# Substitutions in a nanobody against an Aeromonas YgdI/YgdR family lipoprotein

The target is a YgdI/YgdR family lipoprotein from Aeromonas, or possibly one domain of it: MRFSMVLLCCALGVTACSSQYIMSTRDGKLITTDSRPKLDESTGMYRYYDEEGREMLIRKDDVTQIMER

The starting nanobody, numbered sequentially along its chain: QVQLQESGGGLVQPGGSLRLSCAASGSILSFKVLGWYRQDPGKGRELVALINSSGKTIYAGSVKGRFTISRDNAKNTVYLEMSSLKPEDTAVYYCNAVRKLEGGYSEDFWGQGTQVTVSS

Every structure and every effect on binding described here is predicted by a computer model, and none is measured.

## Ile58→Asn

Carrying Ile58→Asn, the binder is predicted to bind far worse than the incumbent, the best design so far, which here is the starting one. Ile58, in CDR2, rests against the target's Ile22, Ser24, Leu30, Gln65 and Met67. With asparagine, the model cannot place the binder reliably. A polar amide is probably a poor match for this largely hydrophobic patch.

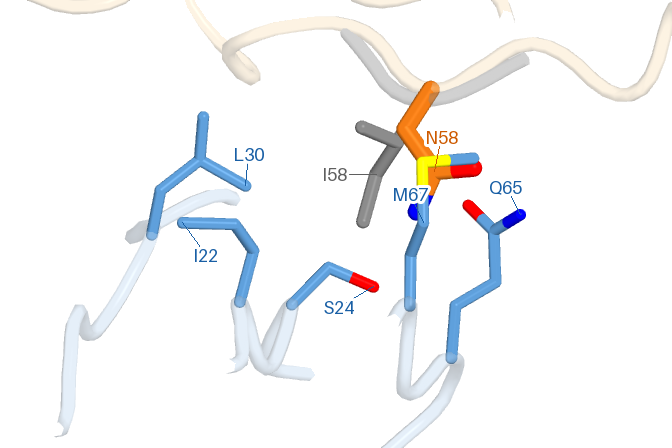
Ile58→Asn laid onto the earlier pose beside the target's Ile22, Ser24, Leu30, Gln65 and Met67, with the old side chain gray, the new one orange and target residues blue. Here and below, any dashes link polar atoms that lie close in one sampled model; a bond that most other predictions lack is treated as absent in the text.

## Asp108→Gln

Under Asp108→Gln, predicted binding to the target is much worse. Asp108, in CDR3, forms a salt bridge with the target's Arg69. Glutamine is longer and uncharged, and the mutant has no dependable pose, which suggests that this charge pair helps anchor the binder.

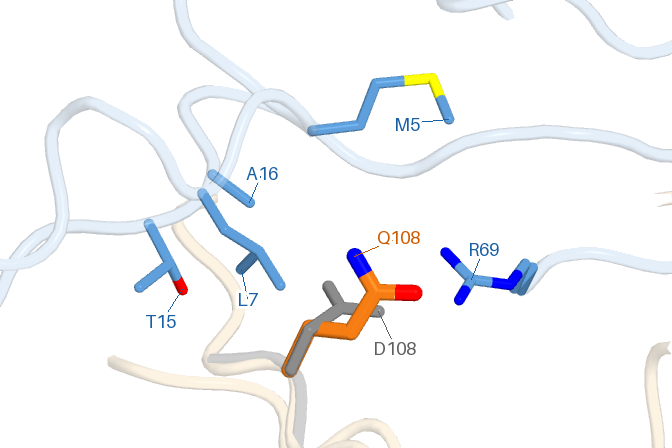
Asp108→Gln laid onto the earlier pose near the target's Thr15, Ala16 and Arg69.

## Asp108→Arg

In this binder, Asp108→Arg sharply reduces predicted binding. The salt bridge gives way to a bulky positive side chain that would be expected to repel the target's Arg69. Again the model settles on no clear complex, and the starting design remains the incumbent.

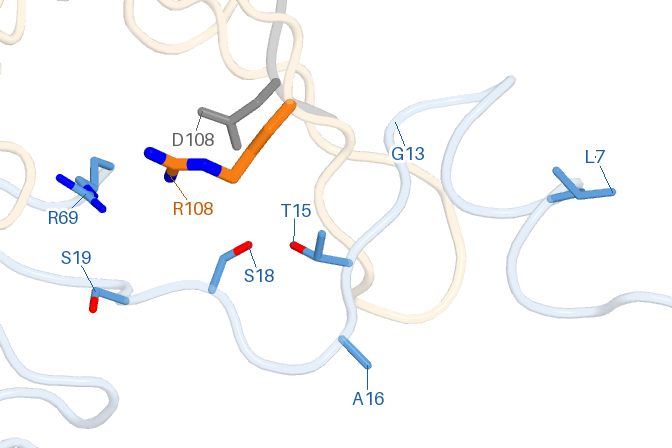
Asp108→Arg with the target's Thr15, Ala16, Ser19 and Arg69.

## Lys56→Glu

When Lys56→Glu is introduced into the incumbent, predicted binding improves. Both side chains at this CDR2 position only graze the target's Met67, while the binder's framework residue Ala60 gains packing against the target's Leu30. Reversing the charge may suit the local electrostatics, but no new salt bridge appears to explain the gain. This mutant becomes the incumbent.

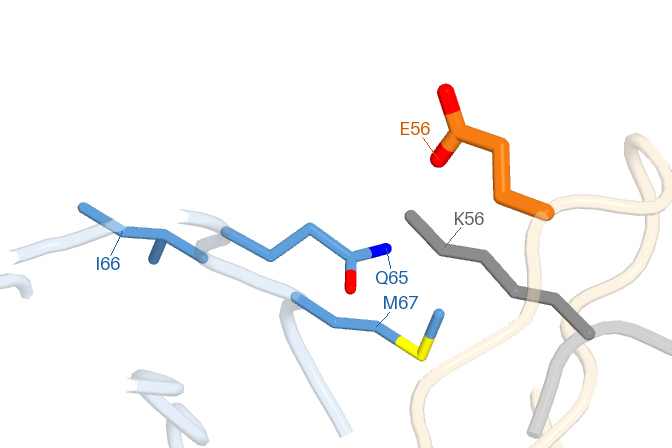
Lys56→Glu beside the target's Gln65, Ile66 and Met67.

## Gly103→Ile

The model suggests that Gly103→Ile leaves affinity far lower than before. Gly103, in CDR3, has no lasting contact with the target, yet the mutant cannot be placed with confidence. Glycine permits backbone shapes that a branched residue resists, so the loop may need it in order to turn.

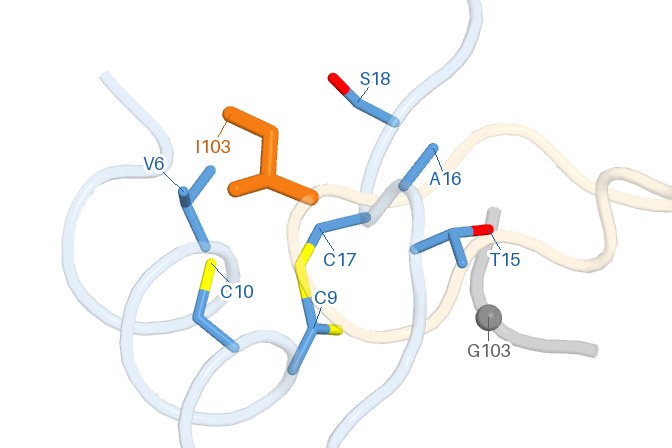
Gly103→Ile laid onto the earlier pose near the target's Cys9, Cys10, Ala16 and Cys17.

## Asp108→Gln with Glu56 present

Carrying Asp108→Gln, the Glu56 binder is predicted to bind worse than the incumbent. This time the complex holds together, with Gln108 hydrogen-bonding to the target's Arg69 in place of the salt bridge. A neutral partner appears to be only a partial replacement for aspartate.

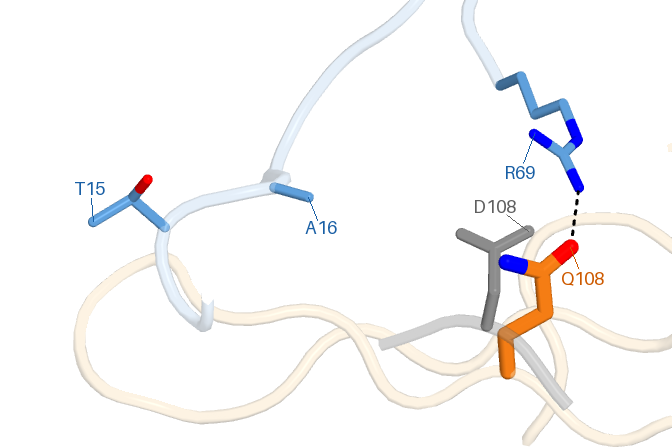
Asp108→Gln with the target's Thr15, Ala16 and Arg69.

## Tyr59→Trp

Under Tyr59→Trp, modelled binding is worse. Tyr59, in CDR2, just brushes the target's Leu30, whereas tryptophan packs against the target's Gln65 and makes a backbone hydrogen bond with it. Elsewhere, the binder's Ala60 loses the target's Leu30, and its Tyr105 loses the target's Cys17. The larger ring seems to gain local contact at the expense of the wider fit.

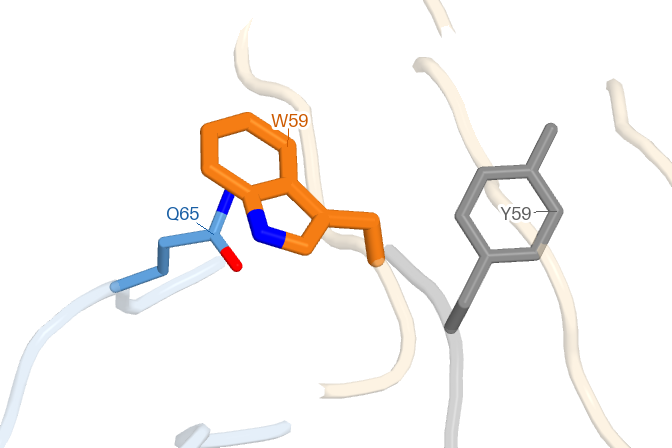
Tyr59→Trp beside the target's Gln65.

## Asp108→Glu

In this binder, Asp108→Glu reduces predicted binding. Glutamate keeps the salt bridge to the target's Arg69 and adds a backbone hydrogen bond with the target's Thr15, but the binder's Ala60 comes off the target's Leu30. Charge alone is apparently not enough, and the extra methylene may alter how the binder sits.

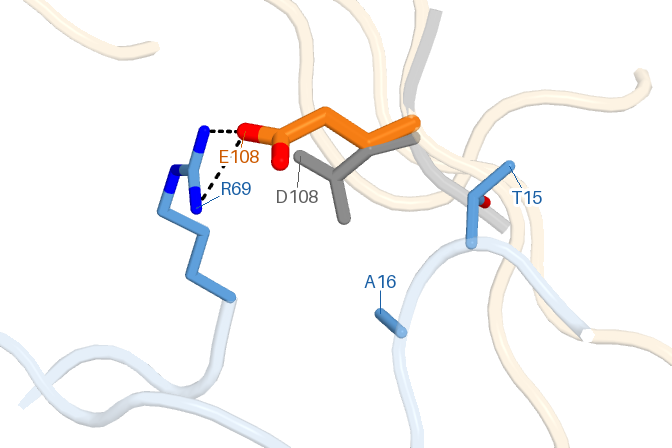
Asp108→Glu with the target's Thr15, Ala16 and Arg69.

## Glu107→Gln

When Glu107→Gln is introduced, predicted binding holds roughly steady. Glu107, in CDR3, makes no consistent contact, and glutamine only skims the target's Thr15 and Ala16. The binder's Lys100 picks up a salt bridge with the target's Glu68, and its Gly104 a backbone hydrogen bond with the target's Ser19, without evident benefit. The charge at 107 seems to matter little, and the incumbent keeps its glutamate.

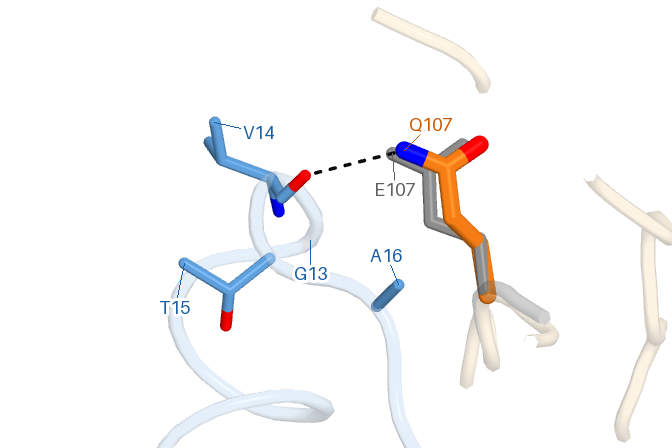
Glu107→Gln near the target's Gly13, Val14, Thr15 and Ala16, with the old binder laid onto the new pose.

## Asn96→Trp

The model suggests that Asn96→Trp leaves affinity much lower than before. Asn96, at the base of CDR3, hydrogen-bonds to the target's Arg69, and the mutant yields no trustworthy pose. Tryptophan lacks asparagine's side-chain oxygen and probably crowds the space that the arginine occupies.

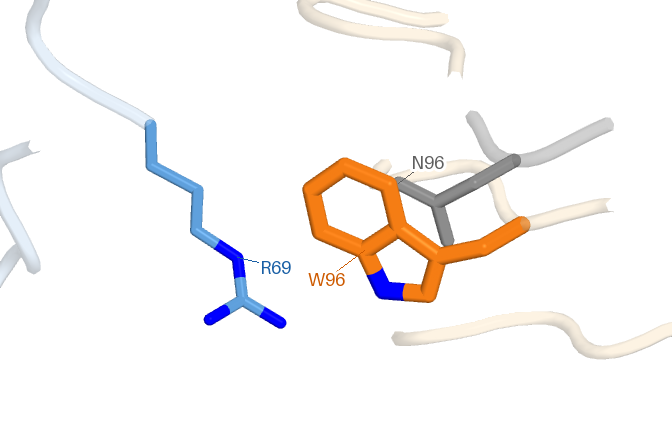
Asn96→Trp beside the target's Arg69.

## Val33→Ser

Carrying Val33→Ser, the binder is predicted to bind better than the incumbent. Val33, in CDR1, packs against the target's Arg69, which serine touches only lightly. The binder's neighbouring Lys32 now packs against that arginine and hydrogen-bonds to its backbone and to the target's Ser19, taking over both hydrogen bonds from the binder's Lys100. A smaller residue plausibly lets CDR1 settle closer. Ser33 joins Glu56 in the new incumbent.

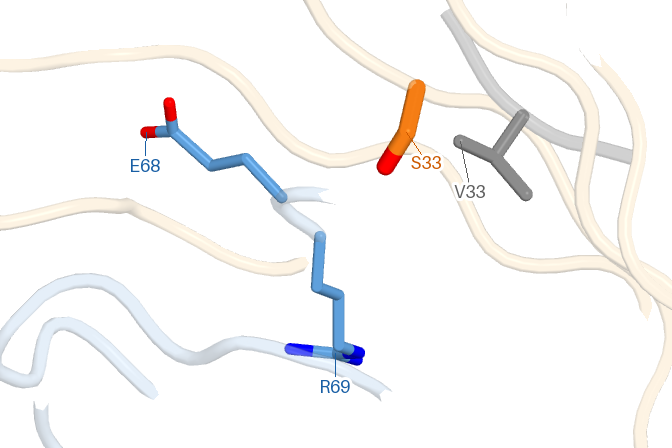
Val33→Ser beside the target's Glu68 and Arg69.

## Leu101→Arg

Under Leu101→Arg, predicted binding is better. Leu101, in CDR3, grazes the target's Ala16, while arginine has no persistent contact at all. The binder's Tyr105 moves from the target's Cys17 to its Val14. The binder also loses Asn52's packing on the target's Met67 and Gly104's backbone hydrogen bond with the target's Ser19.

These contacts do not readily explain the gain, though an exposed position may simply suit a charged residue better than leucine. Arg101 is carried forward.

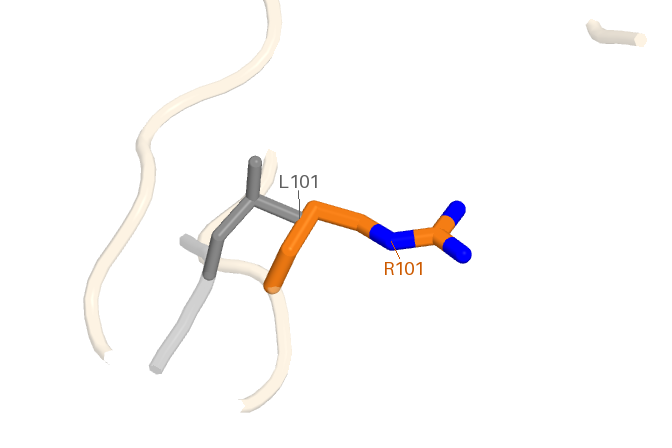
Leu101→Arg with the old binder laid onto the new pose and no target residue close enough to draw.

## Ile58→Leu

In this binder, Ile58→Leu reduces predicted binding. Leucine still packs against the target's Ile22, Leu30, Gln65 and Met67, but misses its Ser24. In CDR3, Tyr105 returns from the target's Val14 to Cys17, and Gly104 regains a backbone hydrogen bond with the target's Ser19. Taken with the asparagine mutant, this suggests that the patch favors both hydrophobicity and isoleucine's particular branching.

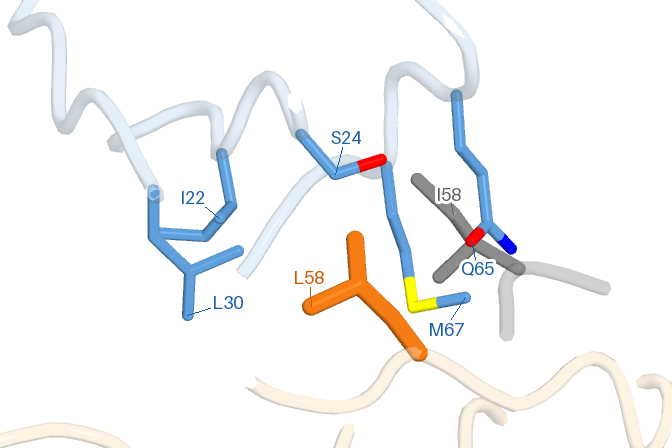
Ile58→Leu among the target's Ile22, Ser24, Leu30, Gln65 and Met67.

## Ser33→Glu

When Ser33→Glu is introduced, predicted binding declines. In the current incumbent, serine packs against the target's Arg69. Glutamate forms a salt bridge with it, but the pose shifts. The binder's Asn52 gains contacts with the target's Met67 and the backbone of Glu68, while Lys32 loses its bonds to the target's Ser19 and Glu68, and Leu47 leaves the target's Ile22. Making room for the longer side chain seems to cost more than the salt bridge returns.

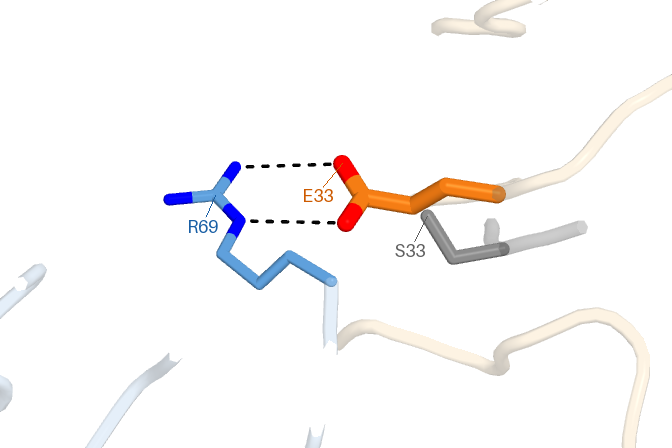
Ser33→Glu beside the target's Arg69.

## Ser33→Leu

The model suggests that Ser33→Leu leaves affinity far lower than before. Leucine packs against the target's Arg69 as serine does, but the binder's Lys32, Leu50 and Tyr105 lose contacts with the target's Ser19, Arg69 and Val14, respectively. Serine outperforms valine, glutamate and leucine here, which points to a need for a small side chain.

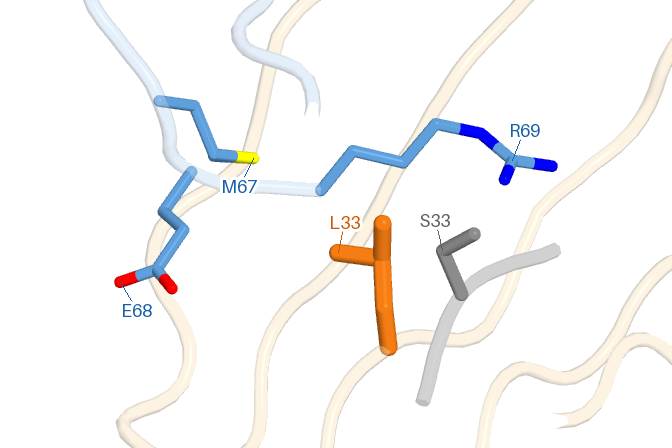
Ser33→Leu beside the target's Met67, Glu68 and Arg69.

## Asp108→Glu with Ser33 and Arg101 present

Carrying Asp108→Glu, this binder too is predicted to bind worse than the incumbent. The salt bridge to the target's Arg69 survives, but the binder's Tyr105 loses the target's Val14. A decline in both backgrounds strengthens the inference that aspartate's shorter reach fits better.

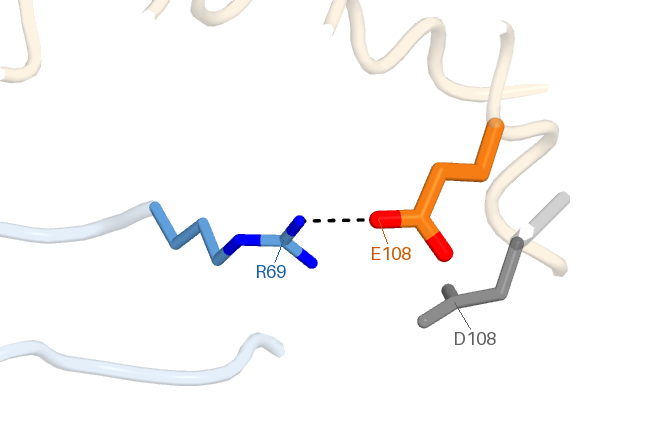
Asp108→Glu beside the target's Arg69.

## Asp108→Phe

Under Asp108→Phe, modelled binding is worse. The salt bridge disappears, and the ring makes only glancing contact with the target's Gln20 and Arg69. The binder's Lys32 loses its bonds to the target's Ser19, Glu68 and Arg69 backbone. Its Leu50 gains the target's Ile22, and its Asn52 gains the target's Met67 and Glu68 backbone, but these apparently cannot make up for the lost polar interactions.

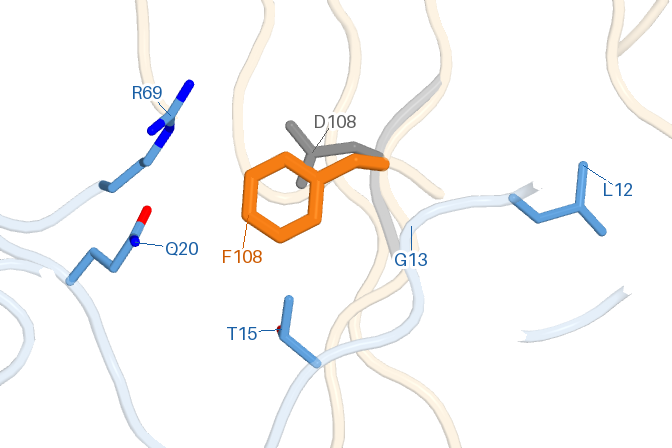
Asp108→Phe near the target's Thr15, Gln20 and Arg69, with the old binder laid onto the new pose.

## Glu56→Asp

In this binder, Glu56→Asp does not appreciably alter predicted binding. Glutamate now packs against the target's Met67, and the shorter aspartate only brushes it. Since either acid serves, and glutamate outperforms lysine, charge probably matters more here than packing. The incumbent keeps Glu56.

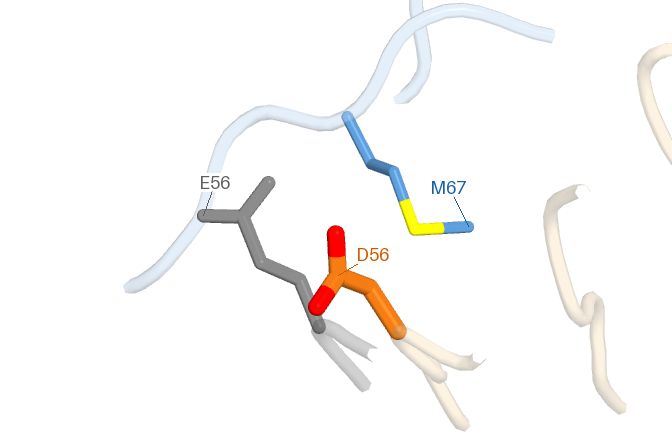
Glu56→Asp beside the target's Met67.

## What this target wants from a binder

The best design carries Val33→Ser, Lys56→Glu and Leu101→Arg, has a confidently modelled interface, and is predicted to bind far better than the starting nanobody.

Its sequence: QVQLQESGGGLVQPGGSLRLSCAASGSILSFKSLGWYRQDPGKGRELVALINSSGETIYAGSVKGRFTISRDNAKNTVYLEMSSLKPEDTAVYYCNAVRKREGGYSEDFWGQGTQVTVSS

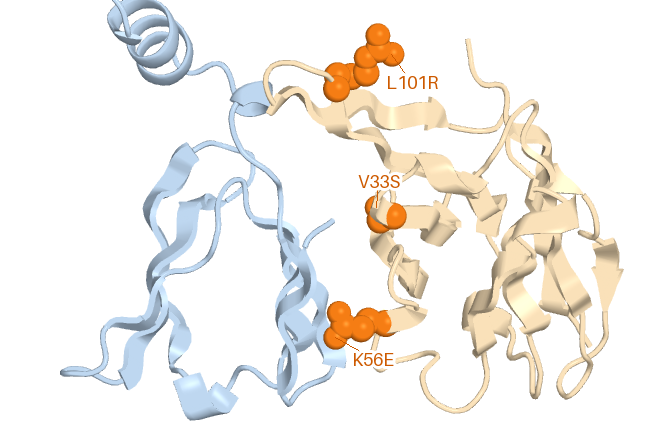
The final complex, with the target pale blue, the binder pale orange and the side chains that differ from the start shown as orange spheres.

The predictions favor a close, polar fit around the target's Arg69. Binder position 108 does best with aspartate, short and negative, for the salt bridge. The binder's Asn96 and Tyr37 supply hydrogen bonds, while Leu50 and Val98 pack against the arginine. Position 33 does best with a small serine, which seems to leave Lys32 free to engage the target's Ser19, Glu68 and Arg69.

The other anchor is the target's strand surface around Ile22, Leu30 and Met67, where the predictions favor isoleucine at binder position 58. The binder's Leu47, Leu50 and Ala60 add packing, and its Thr57 and Gly61 make backbone hydrogen bonds with the target's Gln65 and Gly28. Toward the edges, the model prefers an acid to lysine at binder position 56 and arginine to leucine at 101, while Tyr105 rests on the target's Val14 and Ala16. Many of these supporting residues were never varied, so their roles are inferred from contacts alone.

The predictions argue against added bulk at binder positions 33, 59, 96 and 103, a polar or differently branched residue at 58, and a longer, neutral or positive one at 108. They also caution against judging a substitution by the contact it adds, since a new salt bridge or hydrogen bond can come with a poorer predicted fit overall.